The starting design is a 76-residue helical minibinder directed at the allergen Bos d 2-like protein of Talpa occidentalis.

Target sequence: MISGEWRTQYIVSTNASMTDEGGPLRVYVREFTCDSKCEAVTVSFYVKTPECQLLSVVGTLTSDDIYTTDFSGQNYFQFLHVSKDFMVIYIKNVNGDSVTEIMEAFARKQETLTDQQVDAYYRMSERRGISPQNAQYIPPNDICPQ

Starting design: MKKAKAIKVVDAAKPDSTEGLDQLYSAAYEELKKNGASEKDLSKYNYFFDKVEAAWTEKGEKPEKVLKKMRDFLLQ

A model of the two together, with the target as the first chain:
Amino acid sequence: MISGEWRTQYIVSTNASMTDEGGPLRVYVREFTCDSKCEAVTVSFYVKTPECQLLSVVGTLTSDDIYTTDFSGQNYFQFLHVSKDFMVIYIKNVNGDSVTEIMEAFARKQETLTDQQVDAYYRMSERRGISPQNAQYIPPNDICPQ
Amino acid sequence: MKKAKAIKVVDAAKPDSTEGLDQLYSAAYEELKKNGASEKDLSKYNYFFDKVEAAWTEKGEKPEKVLKKMRDFLLQ
Repeated sequence: MISGEWRTQYIVSTNASMTDEGGPLRVYVREFTCDSKCEAVTVSFYVKTPECQLLSVVGTLTSDDIYTTDFSGQNYFQFLHVSKDFMVIYIKNVNGDSVTEIMEAFARKQETLTDQQVDAYYRMSERRGISPQNAQYIPPNDICPQ
Repeated sequence: MKKAKAIKVVDAAKPDSTEGLDQLYSAAYEELKKNGASEKDLSKYNYFFDKVEAAWTEKGEKPEKVLKKMRDFLLQ
């Protein structure tokens, strides 16, 4: 269920300058690809600075459902919810002394999230002390190749 | 980790809505934190609770099953 085409719908974080447009953690997801056991997950995504550039990273499963990868620092991420049409990921980015916690929600390509799914994303964010009132709806800003 | 007060919160709870479930989450979380739960323990509780909420909202689990799951988690 993790593998396939996904599109970033919402981003919220503890440090808006990192995840706002132009920030080093502002990404536009395109695809997740698990290996056979999902112990390695390849994530392909665009960054825009100012041109769209397609990148990919590999997250490696450690213990306790946490994946690690390098991208603008060290990242520790968990799949908090995964279904056919809805995914939520928590990310902790550590870059020098800077720590940014991020909640992202995803829908499949050309789909949107239901109100119930958005509400679930908001509750997951609140549980982690990340105010969903600061969440950004991404699709209008995602002008990179589909 | 001392969980006795958090278990008392769960045993007294009667959630009948998503809002009530959130209130139960918050009350138990605060009792765990007050009683010395580590950041790692609280993160495990949050991850566990994401699954409880999905079972309630997506699969229609009854409130007594939700409370049993929370109690069992806290007794580990």

The binder sits on the target through its second and third helices. Its Asp22, Asp50 and Glu53 form salt bridges with a helical patch of target arginines, Arg123, Arg127 and Arg128, while its Tyr25 and Phe49 rest against Arg127. Binder Tyr47 and Glu58 reach target Leu80 and His81 on a nearby strand. All structures and binding effects described here are computed, and none is measured. Each round is compared with the working design, the best so far, and replacements always refer to the binder.

When threonine 18 to aspartate is modeled in round 1, the complex is strongly destabilized. Thr18, in the second helix, only grazes target Arg123. An acid might seem suited to that neighbor, but the variant has no reliable placement on the target, and the old contact does not explain why.

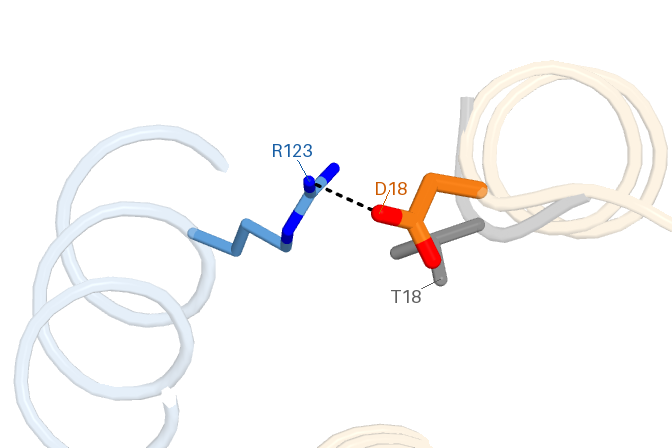
Threonine 18 to aspartate beside target Arg123, with the old side chain gray, the new one orange and target residues blue. Here and below, any dashes link polar atoms that lie close in one sampled model; the text goes by what most predictions agree on, which may be fewer bonds.

If aspartate 50 to asparagine is introduced in round 2, the predicted verdict for binding is impairment. Asp50, in the third helix, pairs with target Arg127 and Arg128. Asparagine keeps the shape but lacks the charge, which may be why no dependable binding arrangement emerges.

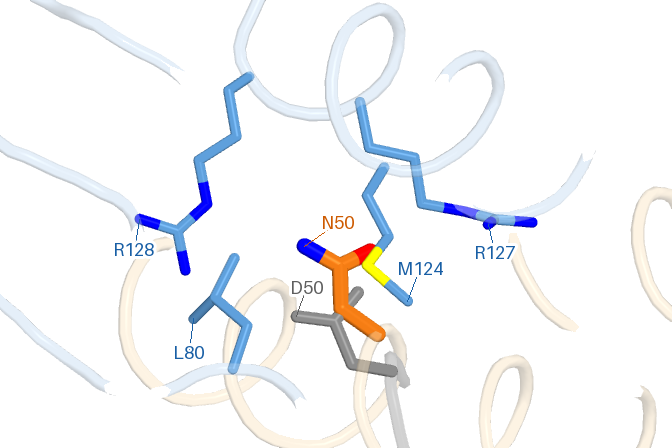
Aspartate 50 to asparagine, with target Leu80, Met124, Arg127 and Arg128.

In round 3, the computed effect of aspartate 22 to glutamate on binding is favorable. Asp22, in the second helix, bridges to target Arg127 but lies near the like-charged target Glu126. The longer glutamate bridges to both Arg123 and Arg127 without that repulsion, apparently outweighing a lost hydrogen bond between binder Tyr47 and target Asp65. Glu22 enters the working design.

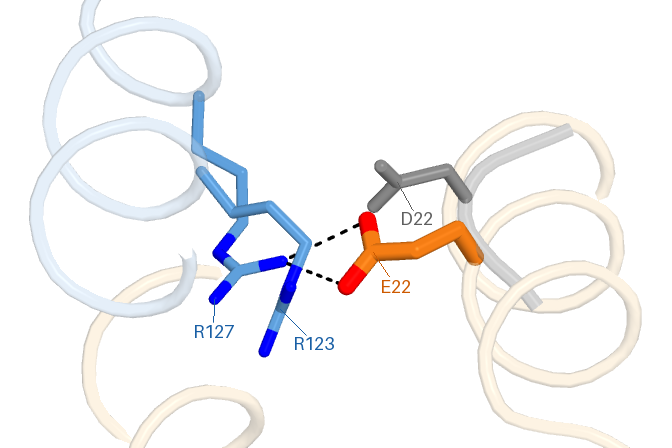
Aspartate 22 to glutamate, with target Arg123 and Arg127.

When aspartate 50 to asparagine is modeled again in round 4, now alongside Glu22, the complex is greatly destabilized. The variant again cannot be placed with confidence, suggesting that Glu22 does not substitute for the charge facing target Arg127 and Arg128.

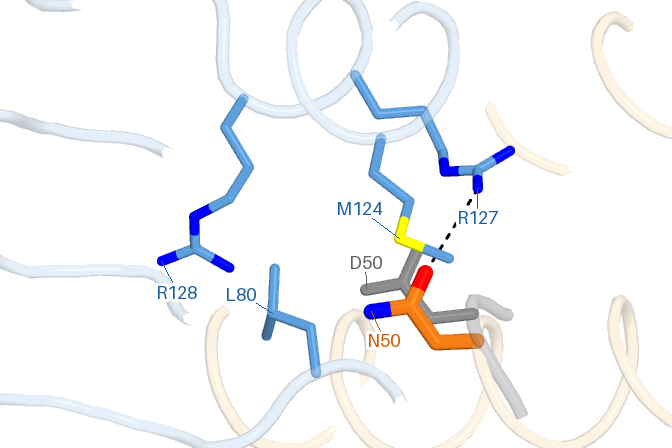
Aspartate 50 to asparagine in the Glu22 background, with target Leu80, Met124, Arg127 and Arg128.

If lysine 44 to glutamate is introduced in round 5, binding is expected to suffer. Lys44, in the third helix, brushes target Asp64, whereas glutamate makes no lasting contact. Reversing the charge near an acidic loop could carry a cost, although the original contact is marginal.

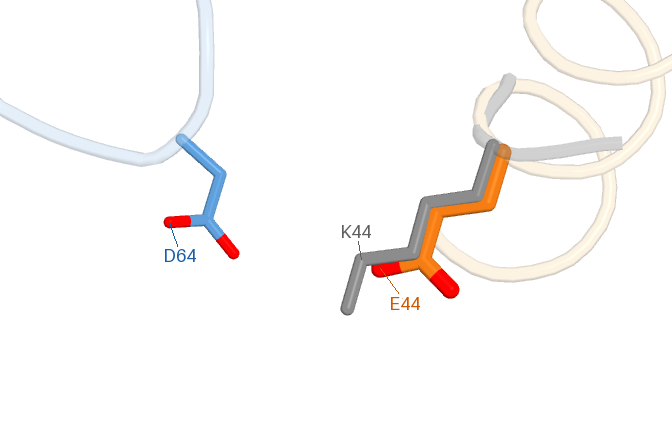
Lysine 44 to glutamate, with target Asp64.

The predicted effect of tyrosine 47 to phenylalanine in round 6 is detrimental. Tyr47, in the third helix, lies against target Asp65, Gln78 and Leu80. Phenylalanine retains only Leu80, and binder Lys51 loses its hydrogen bond to that residue's backbone. The hydroxyl probably helps seat the ring at this partly polar edge.

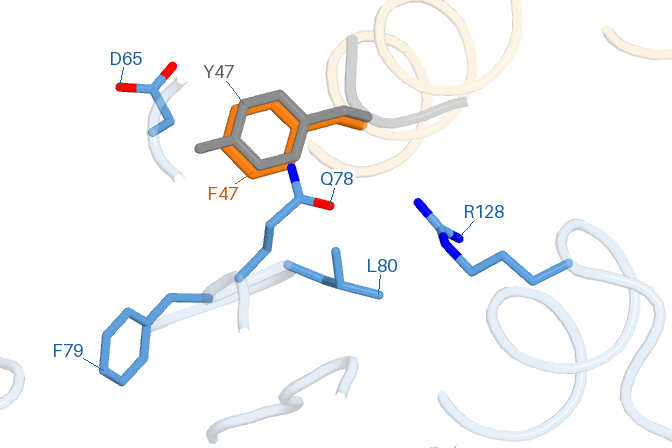
Tyrosine 47 to phenylalanine, with target Asp65, Gln78, Phe79, Leu80 and Arg128.

When phenylalanine 49 to histidine is modeled in round 7, the complex is severely destabilized. Phe49, in the third helix, rests on target Arg127, while the histidine variant finds no convincing position. A smaller, more polar ring is plausibly a poorer partner for the flat, positively charged arginine group.

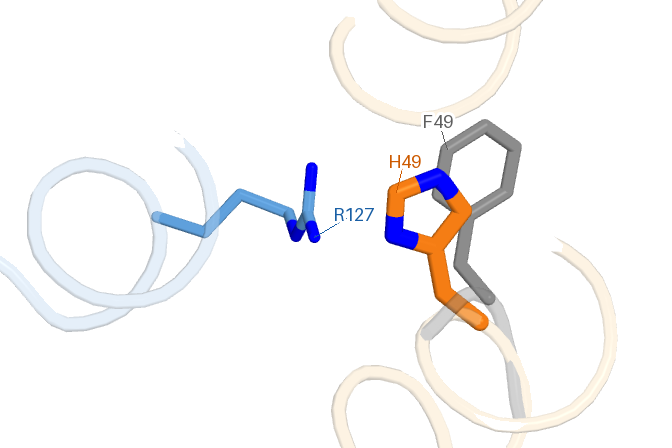
Phenylalanine 49 to histidine, with target Arg127.

If threonine 57 to tryptophan is introduced in round 8, the predicted verdict is a large improvement. Thr57, in the third helix, scarcely reaches target Arg123. Tryptophan spreads across target Phe86, Gln116, Gln117 and Ala120, with a backbone hydrogen bond to Gln116. Binder Glu58 also gains a hydrogen bond to target Ser83, though it approaches the like-charged Asp85. Burial of the broad ring likely drives the gain, and Trp57 is kept.

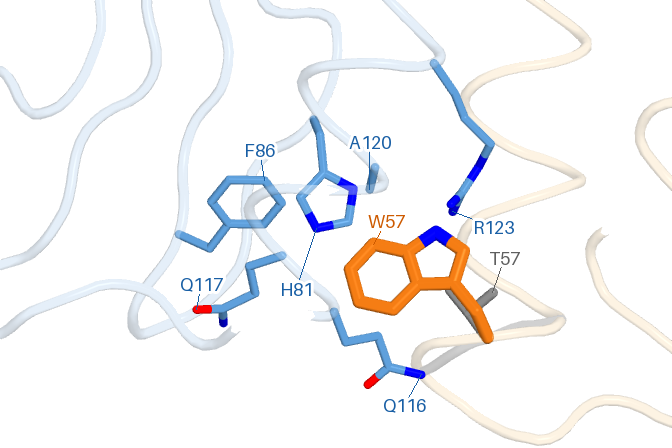
Threonine 57 to tryptophan, with target His81, Phe86, Gln116, Gln117, Ala120 and Arg123.

In round 9, the modeled effect of methionine 1 to asparagine on binding is favorable. Neither residue, at the binder's amino terminus, has a persistent contact with the target, so the interface offers no explanation. Asn1 is carried forward.

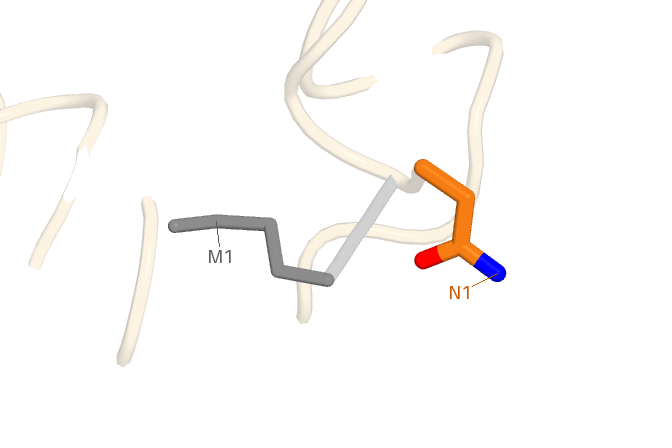
Methionine 1 to asparagine, with the old binder overlaid on the new pose and no target residue near enough to draw.

When valine 9 to alanine, alanine 28 to valine and valine 66 to isoleucine are modeled together in round 10, the complex is stabilized. These positions, in the first, second and fourth helices, make no sustained target contact before or after. The binder's own packing may change, but no single replacement can be credited. All three join the working design.

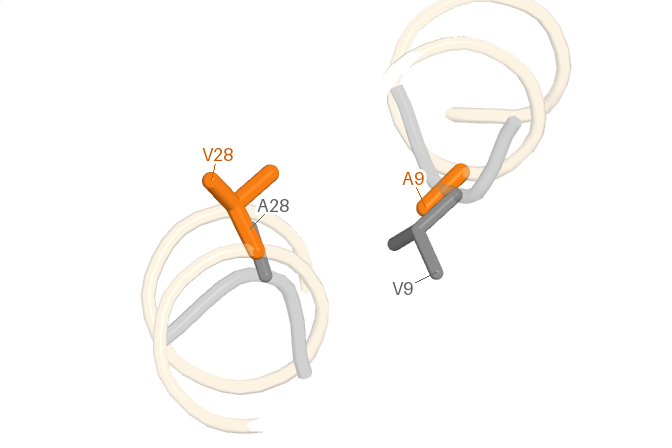
Valine 9 to alanine and alanine 28 to valine, with no target residue within drawing range.

If alanine 54 to phenylalanine is introduced in round 11, the computed verdict is impairment. Ala54, in the third helix, lightly touches target His81, whereas phenylalanine contacts His81, Phe86, Ala120 and Met124. However, binder Trp57 loses target Phe86, Glu22 loses its bridge to Arg127, and Lys51 loses its hydrogen bond to the Phe79 backbone. The added ring seems to compete with Trp57 and shift the binder.

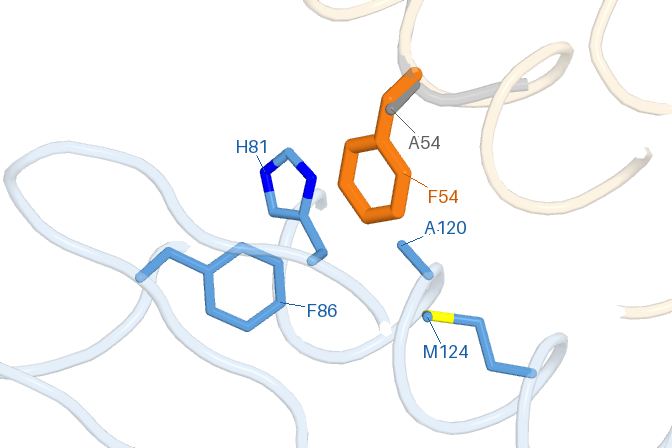
Alanine 54 to phenylalanine, with target His81, Phe86, Ala120 and Met124.

In round 12, the predicted joint effect of threonine 18 to serine, tryptophan 57 to leucine and glutamate 58 to glutamine is highly detrimental. Ser18 loosens the packing that Thr18 now makes on target Arg123. Leu57 keeps target Phe86 and Gln116 but not Gln117 or Ala120, and Gln58 gives up the hydrogen bonds to target His81 and Ser83. Binder Ala54 settles on His81, but Glu22, Lys51 and Glu53 each lose contacts. The blame cannot be apportioned among the replacements.

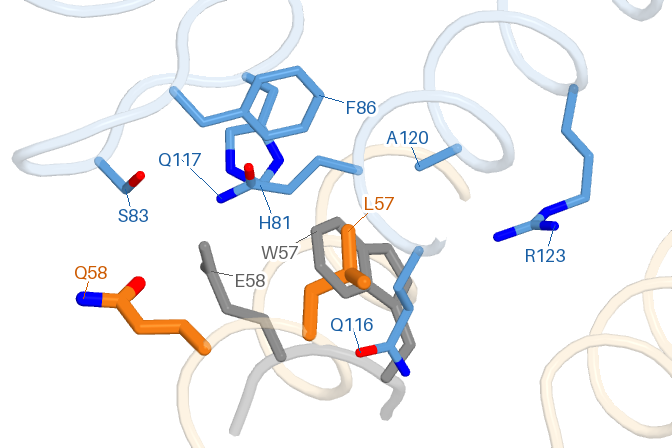
Tryptophan 57 to leucine and glutamate 58 to glutamine, with target His81, Ser83, Phe86, Gln116, Gln117, Ala120 and Arg123.

When glutamate 58 to arginine is modeled in round 13, the complex is sharply destabilized. Arginine might be expected to suit the nearby target Asp85, yet no trustworthy arrangement results. The hydrogen bonds from this third-helix glutamate to target His81 and Ser83 appear to matter more than relief of the repulsion.

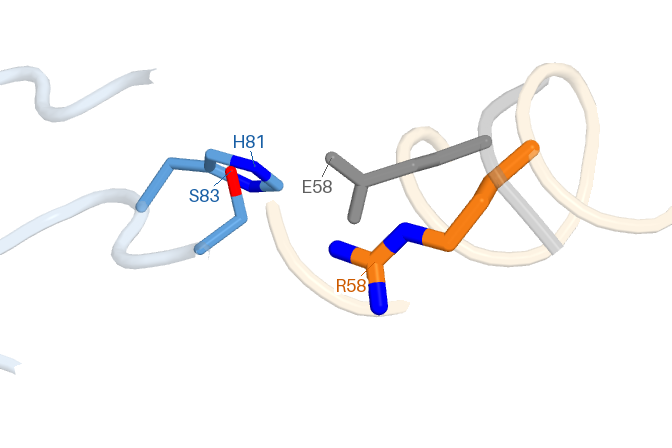
Glutamate 58 to arginine, with target His81 and Ser83.

If tyrosine 25 to alanine is introduced in round 14, essentially no change in binding is predicted. The second-helix ring's contact with target Arg127 disappears, and binder Asn46 trades its hydrogen bond to that arginine's backbone for packing against it. The remaining neighbors of Arg127 seem sufficient. The working design retains Tyr25.

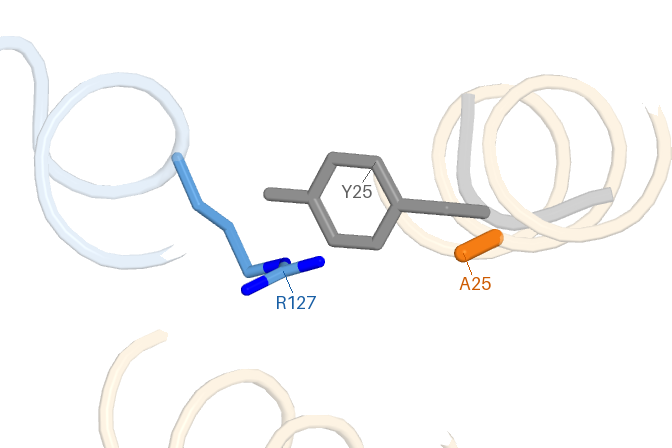
Tyrosine 25 to alanine, with target Arg127.

The computed effect of glutamate 53 to aspartate in round 15 is neutral. The shorter third-helix acid keeps the salt bridges to target Arg123 and Arg127, although packing on Arg123 is lost, as are binder Lys51's hydrogen bonds to the target backbone. Charge appears to count for more than length here. Glu53 stays.

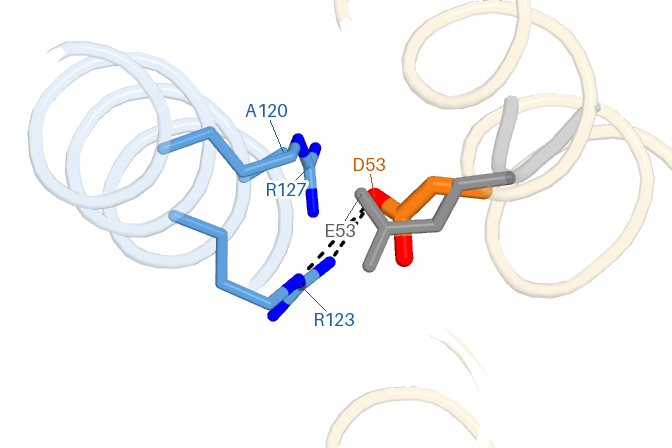
Glutamate 53 to aspartate, with target Ala120, Arg123 and Arg127.

When lysine 44 to glutamate is modeled on the current working design in round 16, the complex is virtually unaffected. The glancing contact with target Asp64 vanishes as in round 5, so any penalty seems to depend on context, in a way these contacts do not explain. Lys44 remains.

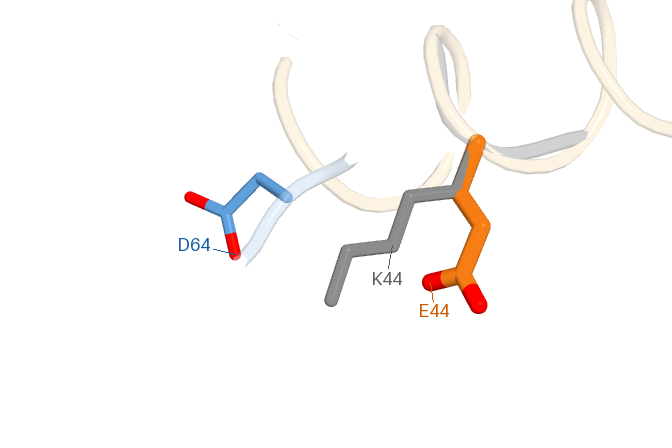
Lysine 44 to glutamate in the updated background, with target Asp64.

If glutamate 58 to glycine is introduced in round 17, the predicted verdict is severe impairment, with no well-defined complex. Glycine can weaken a helix, but the similar result with arginine points to a shared cause, probably loss of the carboxylate that bonds to target His81 and Ser83.

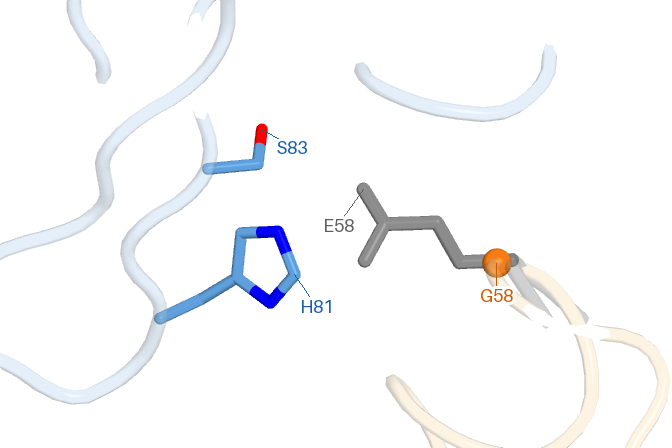
Glutamate 58 to glycine, with target His81 and Ser83.

The best design overall is that of round 10, carrying Asn1, Ala9, Glu22, Val28, Trp57 and Ile66. It is predicted to bind far better than the start, through a confidently modeled interface.

Final design: NKKAKAIKAVDAAKPDSTEGLEQLYSAVYEELKKNGASEKDLSKYNYFFDKVEAAWWEKGEKPEKILKKMRDFLLQ

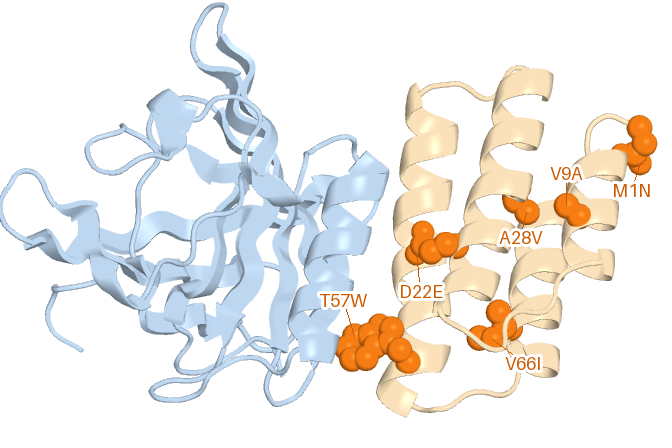
The whole final complex, with the target pale blue, the binder pale orange and side chains that differ from the start as orange spheres.

Against this target, the predictions favor acidic side chains facing Arg123, Arg127 and Arg128: glutamate at binder position 22, aspartate at 50 and either acid at 53. They favor phenylalanine at 49 against target Arg127, and tyrosine at 47 against target Asp65, Gln78 and Leu80. Further along the same helix, they favor tryptophan at 57 over target Phe86 and Ala120, a small residue at 54 to leave it room, and glutamate at 58 for target His81 and Ser83. Binder position 25 tolerates losing its ring, and the preference for lysine at 44 is inconsistent. The predictions argue against neutralizing Asp50, replacing Glu58, making Phe49 polar, removing the Tyr47 hydroxyl, crowding position 54 or placing aspartate at 18.